Scientist: The target is ADP-ribose pyrophosphatase from Thermotogota, possibly a single domain of it, and the binder is a nanobody. Both chains are numbered sequentially from their first residue.
Target sequence: MEVQEPKAEKSIQCKEIFTGNIIKVEKHRVKLIDGSESHREVVRHQGAVAVVPVFGDKIILVKQFRFPVNQFLLEIPAGKLEEGEEPELCAVRELKEETGYKAMKLTKLSEMYTSPGFSDEKIHIFLAEVIPDGEPEPDSGEFIEKIELSFQDIVKEILSGKILDGKTIAGVLMAEKHLNI
Starting nanobody, the first parent sequence: EVQLVESGGGLVRAGGSLRLSCAASLRTLDSDIILVGWFRQDPGKEREFVAAIFWDMDIASYPDSVKGRFTISKDNARNAVYLQMNNLKPEDTAVYYCAVSDSYGNKVSAYGYWGQGTQVTVSS

Predicted complex (target, then binder):
């Protein structure tokens, strides 16, 4: 079946500018919808998962220093997908590693692009019912503080502008709606 | 040590269904098994992830190529894992392997114990 697609920009040429451990940066020469040419700077990323972990009336959060913004941020647990890794398996693994909690039930809430103006980074967002299961096992170089807040308290922090992490804002609010709180 | 035996493979027409079974025939050593999964392999190619389920919880994962068509399930009391395959396509033709892991992940390298495999052939 042939579907007529909306007009899209088409890459004519791609130049790889930087390849790092986490991101790859490309510069594309593109043909615009009016036939003219332009350039697009693109950051390639493998993607990530994020989990809203609920234990009773609490959400399990993490606090860590985020070097690019030079701040400690309060966030839902999250981790990068490894090549070929399925999001559900990654979500369970990262939750255990960062918080020591075990997922008993996992529900997909959404997928989101974080900055589609220049990056293809996509985050898979899950809601998890969790129980304690020992101690966190962070990767080398990760320094993570576990914080537990009531659902109502974290929503207040979001609405007052104190939570600056986009996946946390989106995930917590979607979880609230999903749970009818 | 775990010994795994697959069964239920065979020849089926496109659009048909098969149910694969995997049974542990030796005593499971302990409760450290984390994942039980299914992989498949065409001759001369690497094994491809098909499905996994956590042994002690009802969380499963599938690649896009089979999502919605295949369902993994388990029976802890019988030390068994199943793969229900619906709406089969010729490209699903492969040898299917059952595997267990004491770690997280869907990579072949994460799985330490494998069955001998069962052939699934889907004719057009």
């Amino acid at each position: 079946m042939e579907v007529q697609e909306p007009k899209a920009e088409k890459s004519i040429q791609c130049k790889e500018i930087f390849t790092g451990n986490i991101i790859k940066v490309e510069k594309h020469r593109v043909k615009l919808i009016d036939g003219s040419e332009s350039h697009r700077e693109v950051v390639r990323h493998q993607g990530a998962v994020a989990v809203v972990p609920v234990f009773g009336d609490k959400i399990i959060l993490v606090k860590q220093f985020r070097f690019p913004v030079n701040q400690f941020l309060l966030e839902i647990p999250a981790g990068k997908l490894e090549e070929g890794e399925e999001p559900e398996l990654c979500a369970v693994r990262e939750l255990k590693e960062e918080t020591g909690y075990k997922a008993m039930k996992l529900t997909k809430l959404s997928e989101m692009y974080t900055s589609p103006g220049f990056s293809d980074e996509k985050i898979h967002i899950f809601l998890a019912e969790v129980i304690p299961d020992g101690e966190p096992e962070p990767d080398s170089g990760e320094f993570i503080e576990k914080i537990e807040l009531s659902f109502q308290d974290i929503v207040k922090e979001i609405l007052s502008g104190k939570i600056l992490d986009g996946k946390t804002i989106a995930g917590v609010l979607m979880a609230e709606k999903h749970l009818n709180i | 040590e775990v010994q795994l035996v697959e069964s239920g493979g065979g020849l089926v027409r496109a659009g048909g269904s098969l149910r694969l079974s995997c049974a542990a025939s030796l005593r499971t050593l302990d409760s450290d098994i984390i994942l039980v999964g299914w992989f498949r392999q065409d001759p001369g190619k690497e094994r491809e992830f098909v499905a996994a389920i956590f042994w002690d919880m009802d969380i499963a994962s599938y690649p896009d190529s089979v999502k919605g068509r295949f369902t993994i399930s388990k029976d802890n009391a019988r030390n068994a894992v199943y793969l229900q395959m619906n709406n089969l396509k010729p490209e699903d033709t492969a040898v299917y392997y059952c595997a267990v892991s004491d770690s997280y992940g869907n990579k072949v390298s994460a799985y330490g114990y494998w069955g001998q495999g069962t052939q699934v052939t889907v004719s057009s």
Structures and binding changes alike are computed, not measured: each change reflects how a structure prediction model scores that variant's interface.

Scientist: The first mutant is F54S. F54 sits in the nanobody's second CDR loop, and its ring lies against L89 and V92 on a target helix. What is the expected binding outcome of F54S?

Colleague: Probably diminished binding, and by a large margin. The parent sequence stays as it was. The model doesn't settle on a placement for the mutant that can be trusted, so there are no new contacts to read. A likely reason is that serine is small and polar, and can't replace the greasy surface that phenylalanine offers to a leucine and a valine.

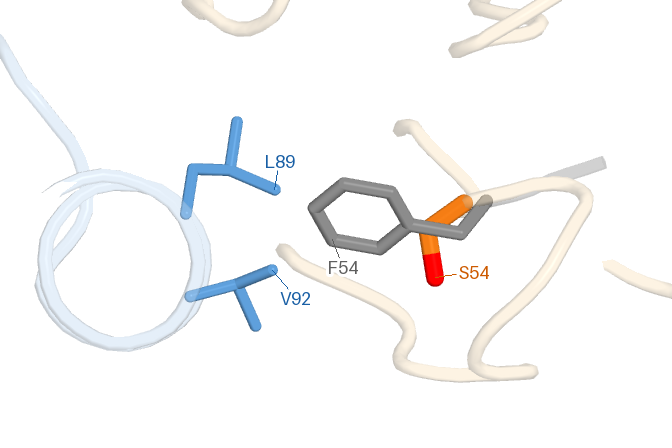
Close-up of F54S laid onto the parent's pose, with the old side chain in gray, the new one in orange and the target's L89 and V92 in blue. These views use one predicted model apiece and draw its polar contacts as dashes; the description keeps to bonds found in a majority of the models.

Scientist: Next is S61N, also in the second CDR loop. S61 hydrogen-bonds to the target's E88 and rests against E86, E88 and L89. Hypothetically, would S61N make this binder worse at binding the target or better?

Colleague: Worse, according to the prediction, so S61 stays. Again the modelled pose is too uncertain to say what N61 touches. Asparagine can still hydrogen-bond, so polarity alone doesn't account for the drop. Its larger side chain may simply be a poorer fit where a compact serine sat.

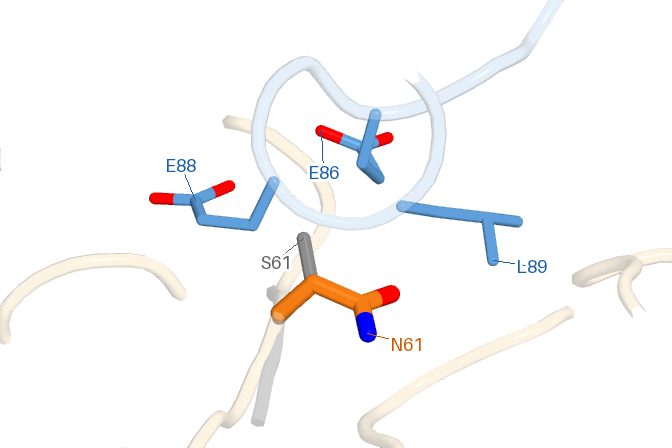
Close-up of S61N with the target's E86, E88 and L89.

Scientist: Now S101G, in the third CDR loop. S101 has no steady contact with the target. Does S101G improve binding, or is it a liability?

Colleague: It improves binding in the prediction, and G101 is carried forward into the parent sequence. G101 doesn't touch the target either; the differences are in the second loop. The backbone of D58 now hydrogen-bonds with the backbone of the target's M104, and I59 packs against M104, while the salt bridge from D56 to the target's K102 disappears. Glycine is more flexible than serine, which might let the loop settle differently, but the contacts don't show how a change at 101 would cause those shifts.

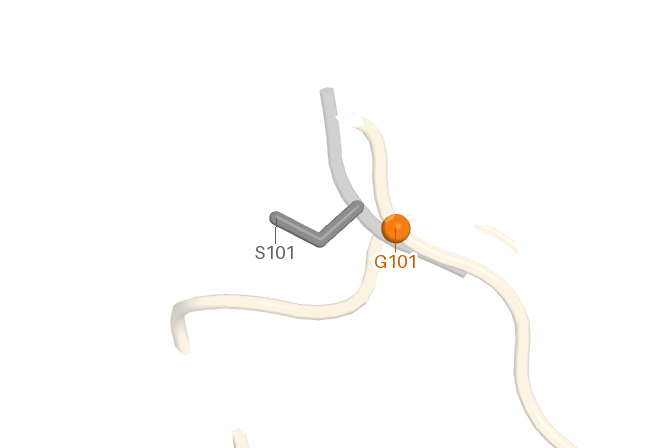
Close-up of S101G, where no target residue is close enough to be drawn.

Scientist: The next mutant is I59L. In the current parent sequence, I59 of the second loop nestles among the target's V92, A103, M104, K105 and L106, mostly on a strand. What is the expected binding outcome of I59L?

Colleague: Probably diminished binding, and severely, so isoleucine is kept. No reliable placement comes out for L59. The two side chains are equally greasy and have the same number of atoms, so the likely difference is shape: isoleucine branches closer to the backbone than leucine does, and this crowded spot may be sensitive to that.

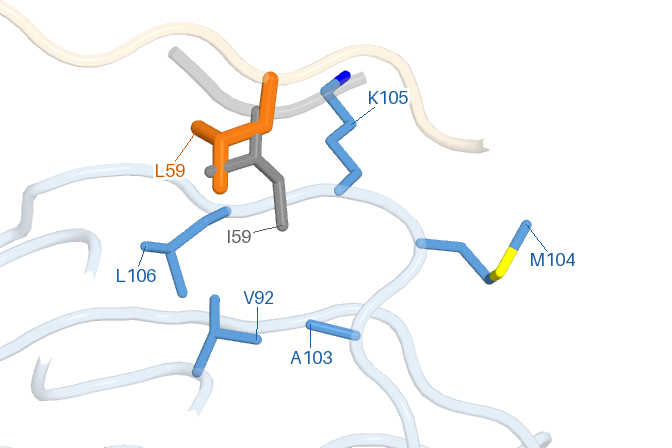
Close-up of I59L with the target's V92, A103, M104, K105 and L106.

Scientist: Then G105Y, in the third loop. G105 makes only a marginal contact with the target's L89. Hypothetically, would G105Y make this binder worse at binding the target or better?

Colleague: Worse, the model predicts, and G105 remains. That happens despite a good deal of new contact. Y105 packs against the target's E82 and R93 and hydrogen-bonds to R93 and E97. D56 regains its salt bridge with K102, S61 touches E86, and Y104 reaches K96. But the backbone hydrogen bond between D58 and M104 is lost, and I59 no longer packs on M104 or K105. The bulky tyrosine may win its own contacts at the expense of the second loop's.

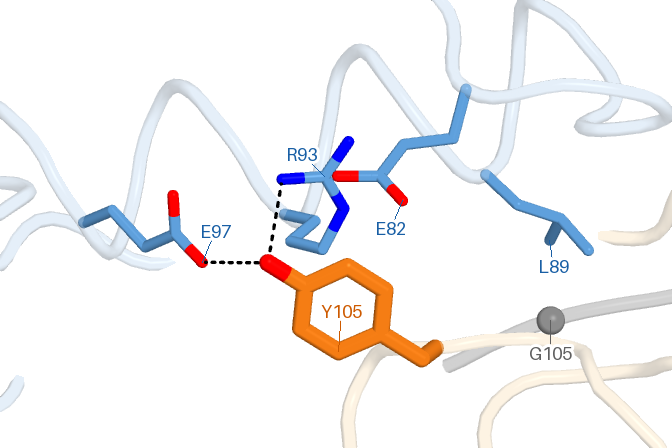
Close-up of G105Y with the target's E82, L89, R93 and E97.

Scientist: Next door is N106T. The side chain of N106 hydrogen-bonds to the target's backbone at G84 and E86, and it packs against E85, E86 and L89. Does N106T improve binding, or is it a liability?

Colleague: It's a liability in the prediction, and a large one. The parent sequence keeps N106. The mutant's pose is too unsure to give any contacts for T106. Threonine is polar too, but it carries a single hydroxyl where asparagine has an amide, so it probably can't serve both backbone positions as well.

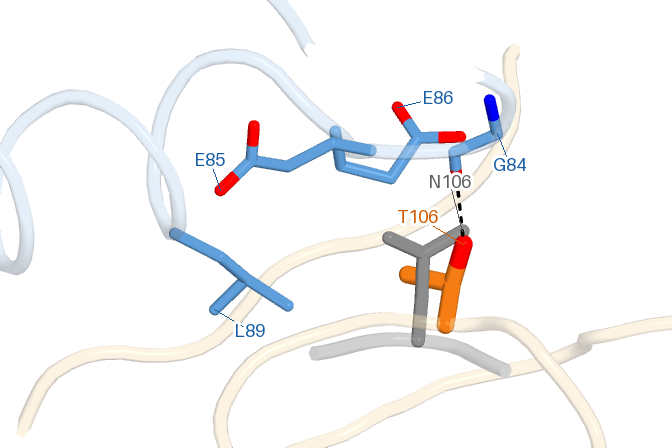
Close-up of N106T with the target's G84, E85, E86 and L89.

Scientist: At the same position, N106V replaces that amide with a purely greasy side chain. The starting contacts are the same: hydrogen bonds to the backbone of G84 and E86, and packing on E85, E86 and L89. What is the expected binding outcome of N106V?

Colleague: Probably diminished binding, so this substitution is dropped as well. V106 is modelled packing only on E86, with both hydrogen bonds gone. S61 picks up a contact with E86, but D58 loses its backbone hydrogen bond with M104 and I59 loses its packing there. Valine has no polar group to offer the target's exposed backbone, which is the likely cost.

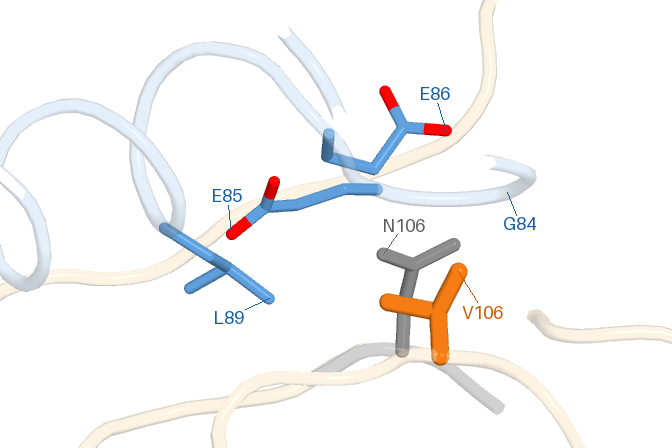
Close-up of N106V with the target's G84, E85, E86 and L89.

Scientist: One more at this site is N106F, which puts an aromatic ring where the amide bonds to G84 and E86 and packs on E85, E86 and L89. Hypothetically, would N106F make this binder worse at binding the target or better?

Colleague: Much worse, by the model's estimate, and N106 is retained. There is no dependable pose, so where the ring would go is unknown. Phenylalanine is both larger than asparagine and unable to hydrogen-bond through its side chain, and either could hurt here.

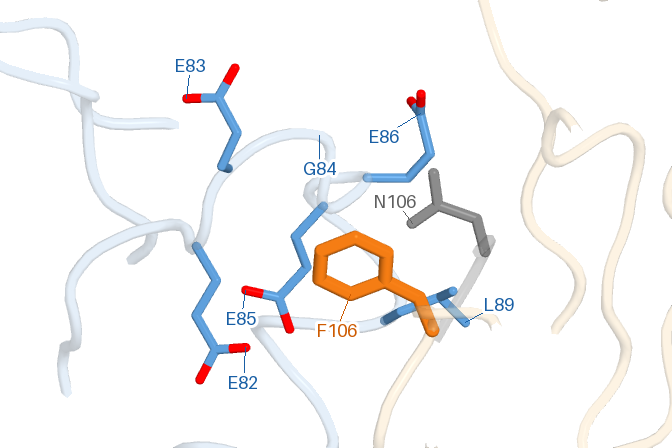
Close-up of N106F with the target's E82, E83, G84, E85, E86 and L89.

Scientist: Moving two residues back in the third loop, Y104V. Y104 packs against the target's V92 and R93. Does Y104V improve binding, or is it a liability?

Colleague: It improves binding in the prediction, and V104 joins G101 in the parent sequence. V104 now packs on the target's L89 instead. Not every change looks helpful: M57 loses its contact with V92, and the binder's D32 ends up close to the target's D133, two like charges. Perhaps a small greasy side chain suits the leucine better than a large ring does, though the contacts alone don't make a strong case for the gain.

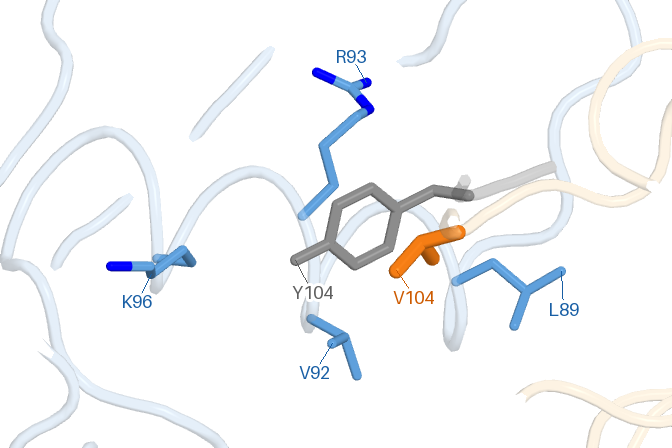
Close-up of Y104V with the target's L89, V92, R93 and K96.

Scientist: With V104 now beside it, G105Y can be asked again. G105 still makes only a marginal contact with L89. What is the expected binding outcome of G105Y in this parent sequence?

Colleague: Probably diminished binding, this time by a large margin, so glycine stays. The model offers no trustworthy position for Y105, so the earlier contacts with R93 and E97 can't be assumed here. The likely reason is still size: a big ring replaces a residue with no side chain at all, right next to N106.

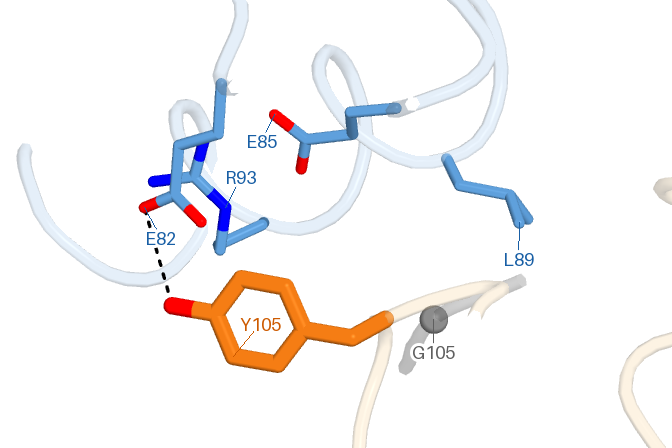
Close-up of G105Y with the target's E82, E85, L89 and R93.

Scientist: Back in the second loop, M57H. M57 packs on the target's K102 and M104. Hypothetically, would M57H make this binder worse at binding the target or better?

Colleague: Much worse, the prediction says, and M57 is kept. H57 does form a hydrogen bond to the target's backbone at A103 and still packs on M104. However, its contact with K102 goes, and so does the backbone hydrogen bond between D58 and M104. The close pair of D32 and D133 separates too. One likely reading is that the new polar contact doesn't make up for the disturbed backbone pairing next door.

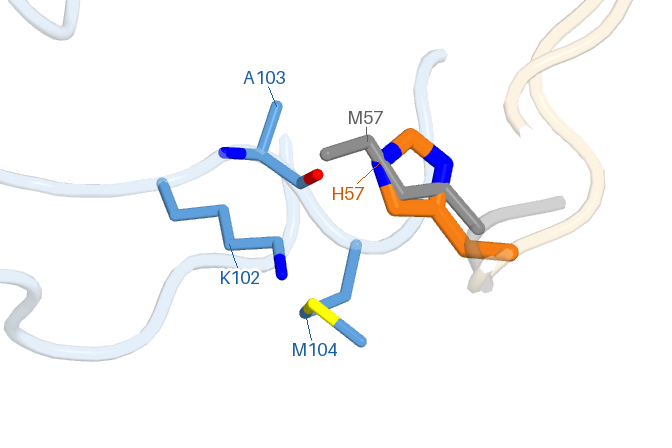
Close-up of M57H with the target's K102, A103 and M104.

Scientist: That neighbour is the next site, with D58E. D58 meets the target through its backbone, which hydrogen-bonds with the backbone of M104. Does D58E improve binding, or is it a liability?

Colleague: Neither; the model has it as neutral, and the parent sequence keeps D58. E58 makes the same backbone hydrogen bond with M104. That fits the chemistry: the contact doesn't depend on the side chain, and glutamate keeps the negative charge while adding only a little length.

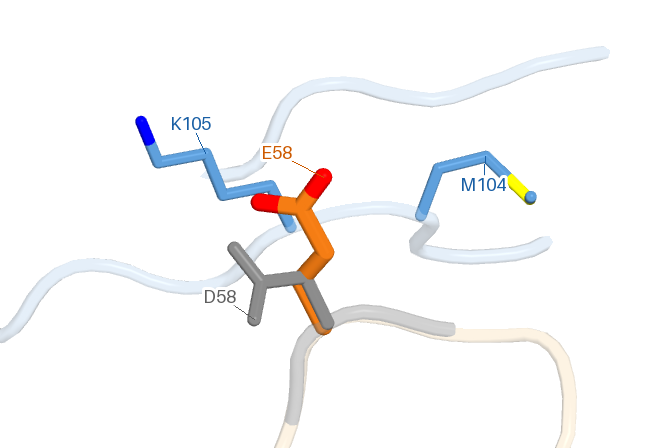
Close-up of D58E with the target's M104 and K105.

Scientist: S61 again, now as S61D. In the present parent sequence, S61 hydrogen-bonds to the target's E88 and packs on E88 and L89. What is the expected binding outcome of S61D?

Colleague: Probably diminished binding, and heavily, so serine holds its place. No firm pose emerges for D61. Here charge offers a likely explanation: aspartate would bring a negative group up to E88, with E86 nearby, and like charges repel.

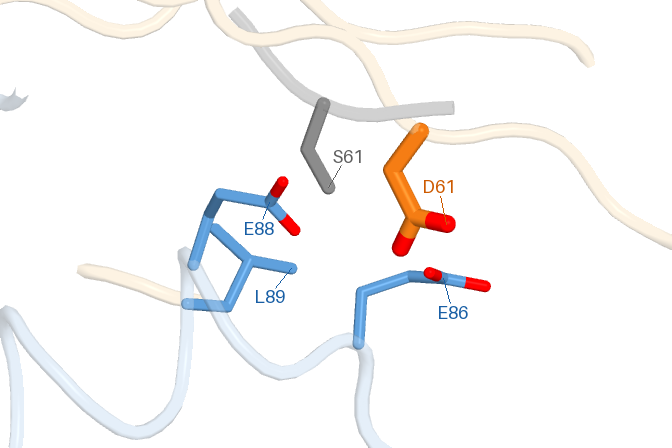
Close-up of S61D with the target's E86, E88 and L89.

Scientist: And S61P, which removes the hydroxyl without adding charge? S61 starts from the same hydrogen bond to E88 and the same packing on E88 and L89. Hypothetically, would S61P make this binder worse at binding the target or better?

Colleague: Worse, as predicted, and the substitution isn't kept. P61 still packs on E88 and L89, but its side chain can't hydrogen-bond, so that link to E88 is gone. Elsewhere D56 forms a salt bridge with K102, and D32 is no longer close to D133. Both of those look favourable, yet they don't rescue the mutant, which suggests that the serine's hydrogen bond matters.

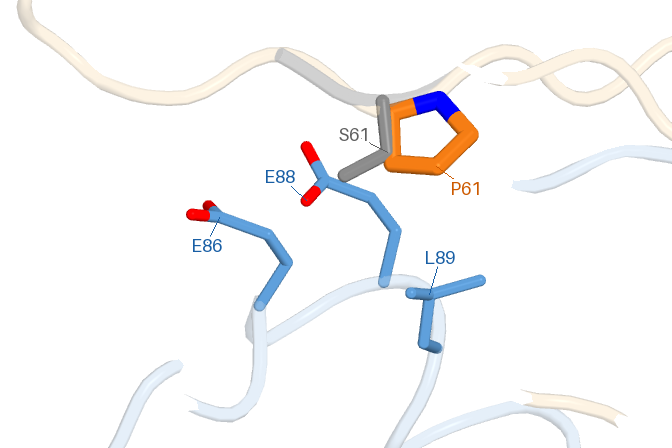
Close-up of S61P with the target's E86, E88 and L89.

Scientist: I59L also comes up again, now with V104 in the parent sequence. I59 packs on the target's A103, M104, K105 and L106. Does I59L improve binding, or is it a liability?

Colleague: It's a liability in this background too, and the predicted loss is again large. Isoleucine stays. L59 has no pose worth interpreting. As before, greasiness hardly differs between the two, so side-chain shape remains the likeliest explanation.

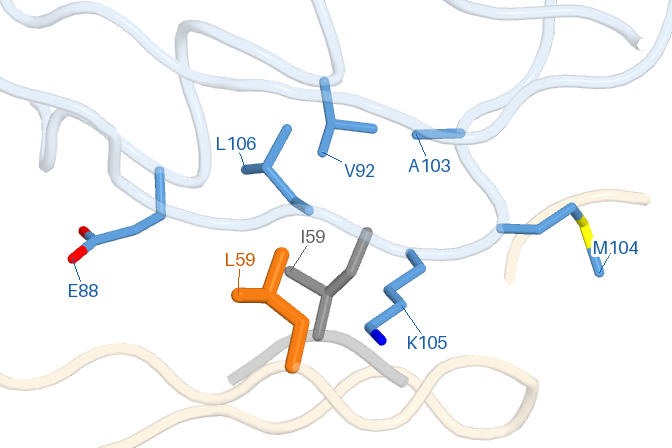
Close-up of I59L with the target's E88, V92, A103, M104, K105 and L106.

Scientist: Now M57A, which trims the long methionine that packs on K102 and M104. What is the expected binding outcome of M57A?

Colleague: Probably improved binding, so A57 is carried forward alongside G101 and V104. A57 keeps its packing on M104 and gives up K102. In the third loop, the side chain of K107 gains a hydrogen bond to the target's backbone at E83. Alanine is small and still nonpolar, so it may sit against M104 with less crowding; how that connects to K107 isn't clear from the contacts.

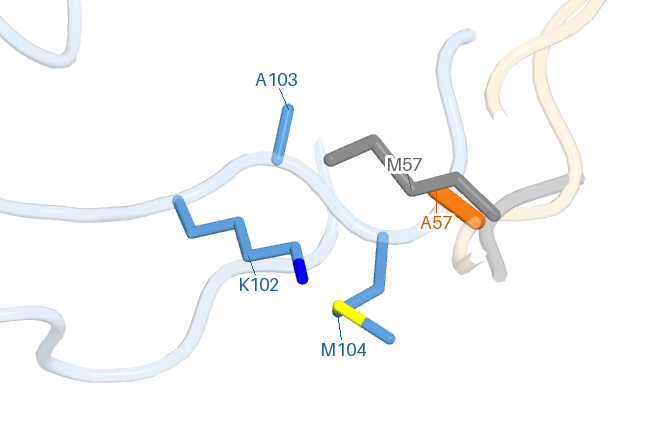
Close-up of M57A with the target's K102, A103 and M104.

Scientist: With A57 in place, N106T returns. N106 still hydrogen-bonds to the backbone of G84 and E86 and packs on E85, E86 and L89. Hypothetically, would N106T make this binder worse at binding the target or better?

Colleague: Much worse in the prediction, and asparagine is kept. This time T106 can be placed. It keeps the hydrogen bond to the backbone of G84 and packs on E86, but loses the bond at E86 and the packing on E85 and L89. K107 also lets go of E83. Threonine's shorter, single-hydroxyl side chain seems to do only part of asparagine's job.

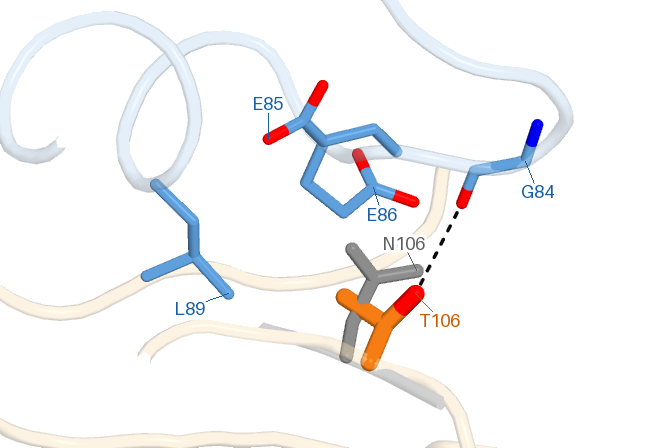
Close-up of N106T with the target's G84, E85, E86 and L89.

Scientist: And D58E in this newer parent sequence, where D58 still pairs with M104 backbone to backbone. Does D58E improve binding, or is it a liability?

Colleague: Neither; it's predicted to be neutral here as well, and D58 stays. E58 keeps the backbone hydrogen bond with M104. V104 loses its contact with R93, with no visible effect on the overall prediction. The side chain at 58 appears to matter little as long as the backbone pairing holds.

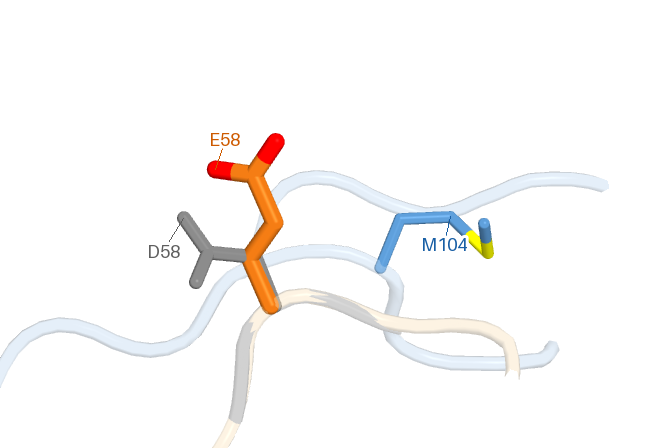
Close-up of D58E with the target's M104.

Scientist: So which sequence comes out best overall?

Colleague: The parent sequence carrying S101G + Y104V + M57A. Its predicted binding is far stronger than the starting nanobody's, and its interface is modelled with confidence.
Final nanobody: EVQLVESGGGLVRAGGSLRLSCAASLRTLDSDIILVGWFRQDPGKEREFVAAIFWDADIASYPDSVKGRFTISKDNARNAVYLQMNNLKPEDTAVYYCAVGDSVGNKVSAYGYWGQGTQVTVSS

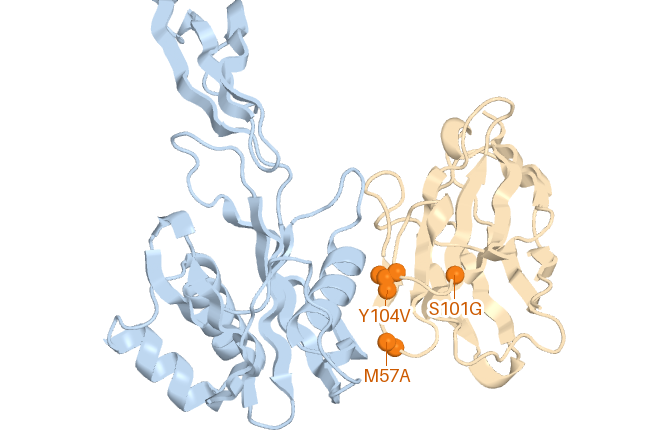
The whole final complex, with the target in pale blue, the binder in pale orange and the side chains that differ from the start as orange spheres.

Scientist: What does this target want from a binder, then?

Colleague: The predictions favor a second CDR loop that lies along the target's strand from K102 to L106 and reaches the helix at L89 and V92. At 54, keep a large greasy side chain; serine is the only alternative tried. At 59, keep isoleucine, since even leucine fails in two backgrounds. At 58, aspartate and glutamate serve equally, because the backbone makes the contact. At 57, small and nonpolar looks best: alanine beats methionine, and histidine falls well below it. At 61, the predictions favor serine, which is compact and can hydrogen-bond to E88. Asparagine, aspartate and proline all lose there, and a negative charge beside the target's glutamates is an especially poor idea.

In the third loop, N106 is the anchor, with an amide that reaches the backbone of G84 and E86. Threonine, valine and phenylalanine all fall short. Keep glycine at 105, as tyrosine loses in both backgrounds even when it finds contacts of its own. Valine is favored over tyrosine at 104 and glycine over serine at 101, though each rests on one comparison and the contacts explain neither fully. The wider caution is that new contacts don't guarantee a better prediction, particularly when the pairing with M104 is lost.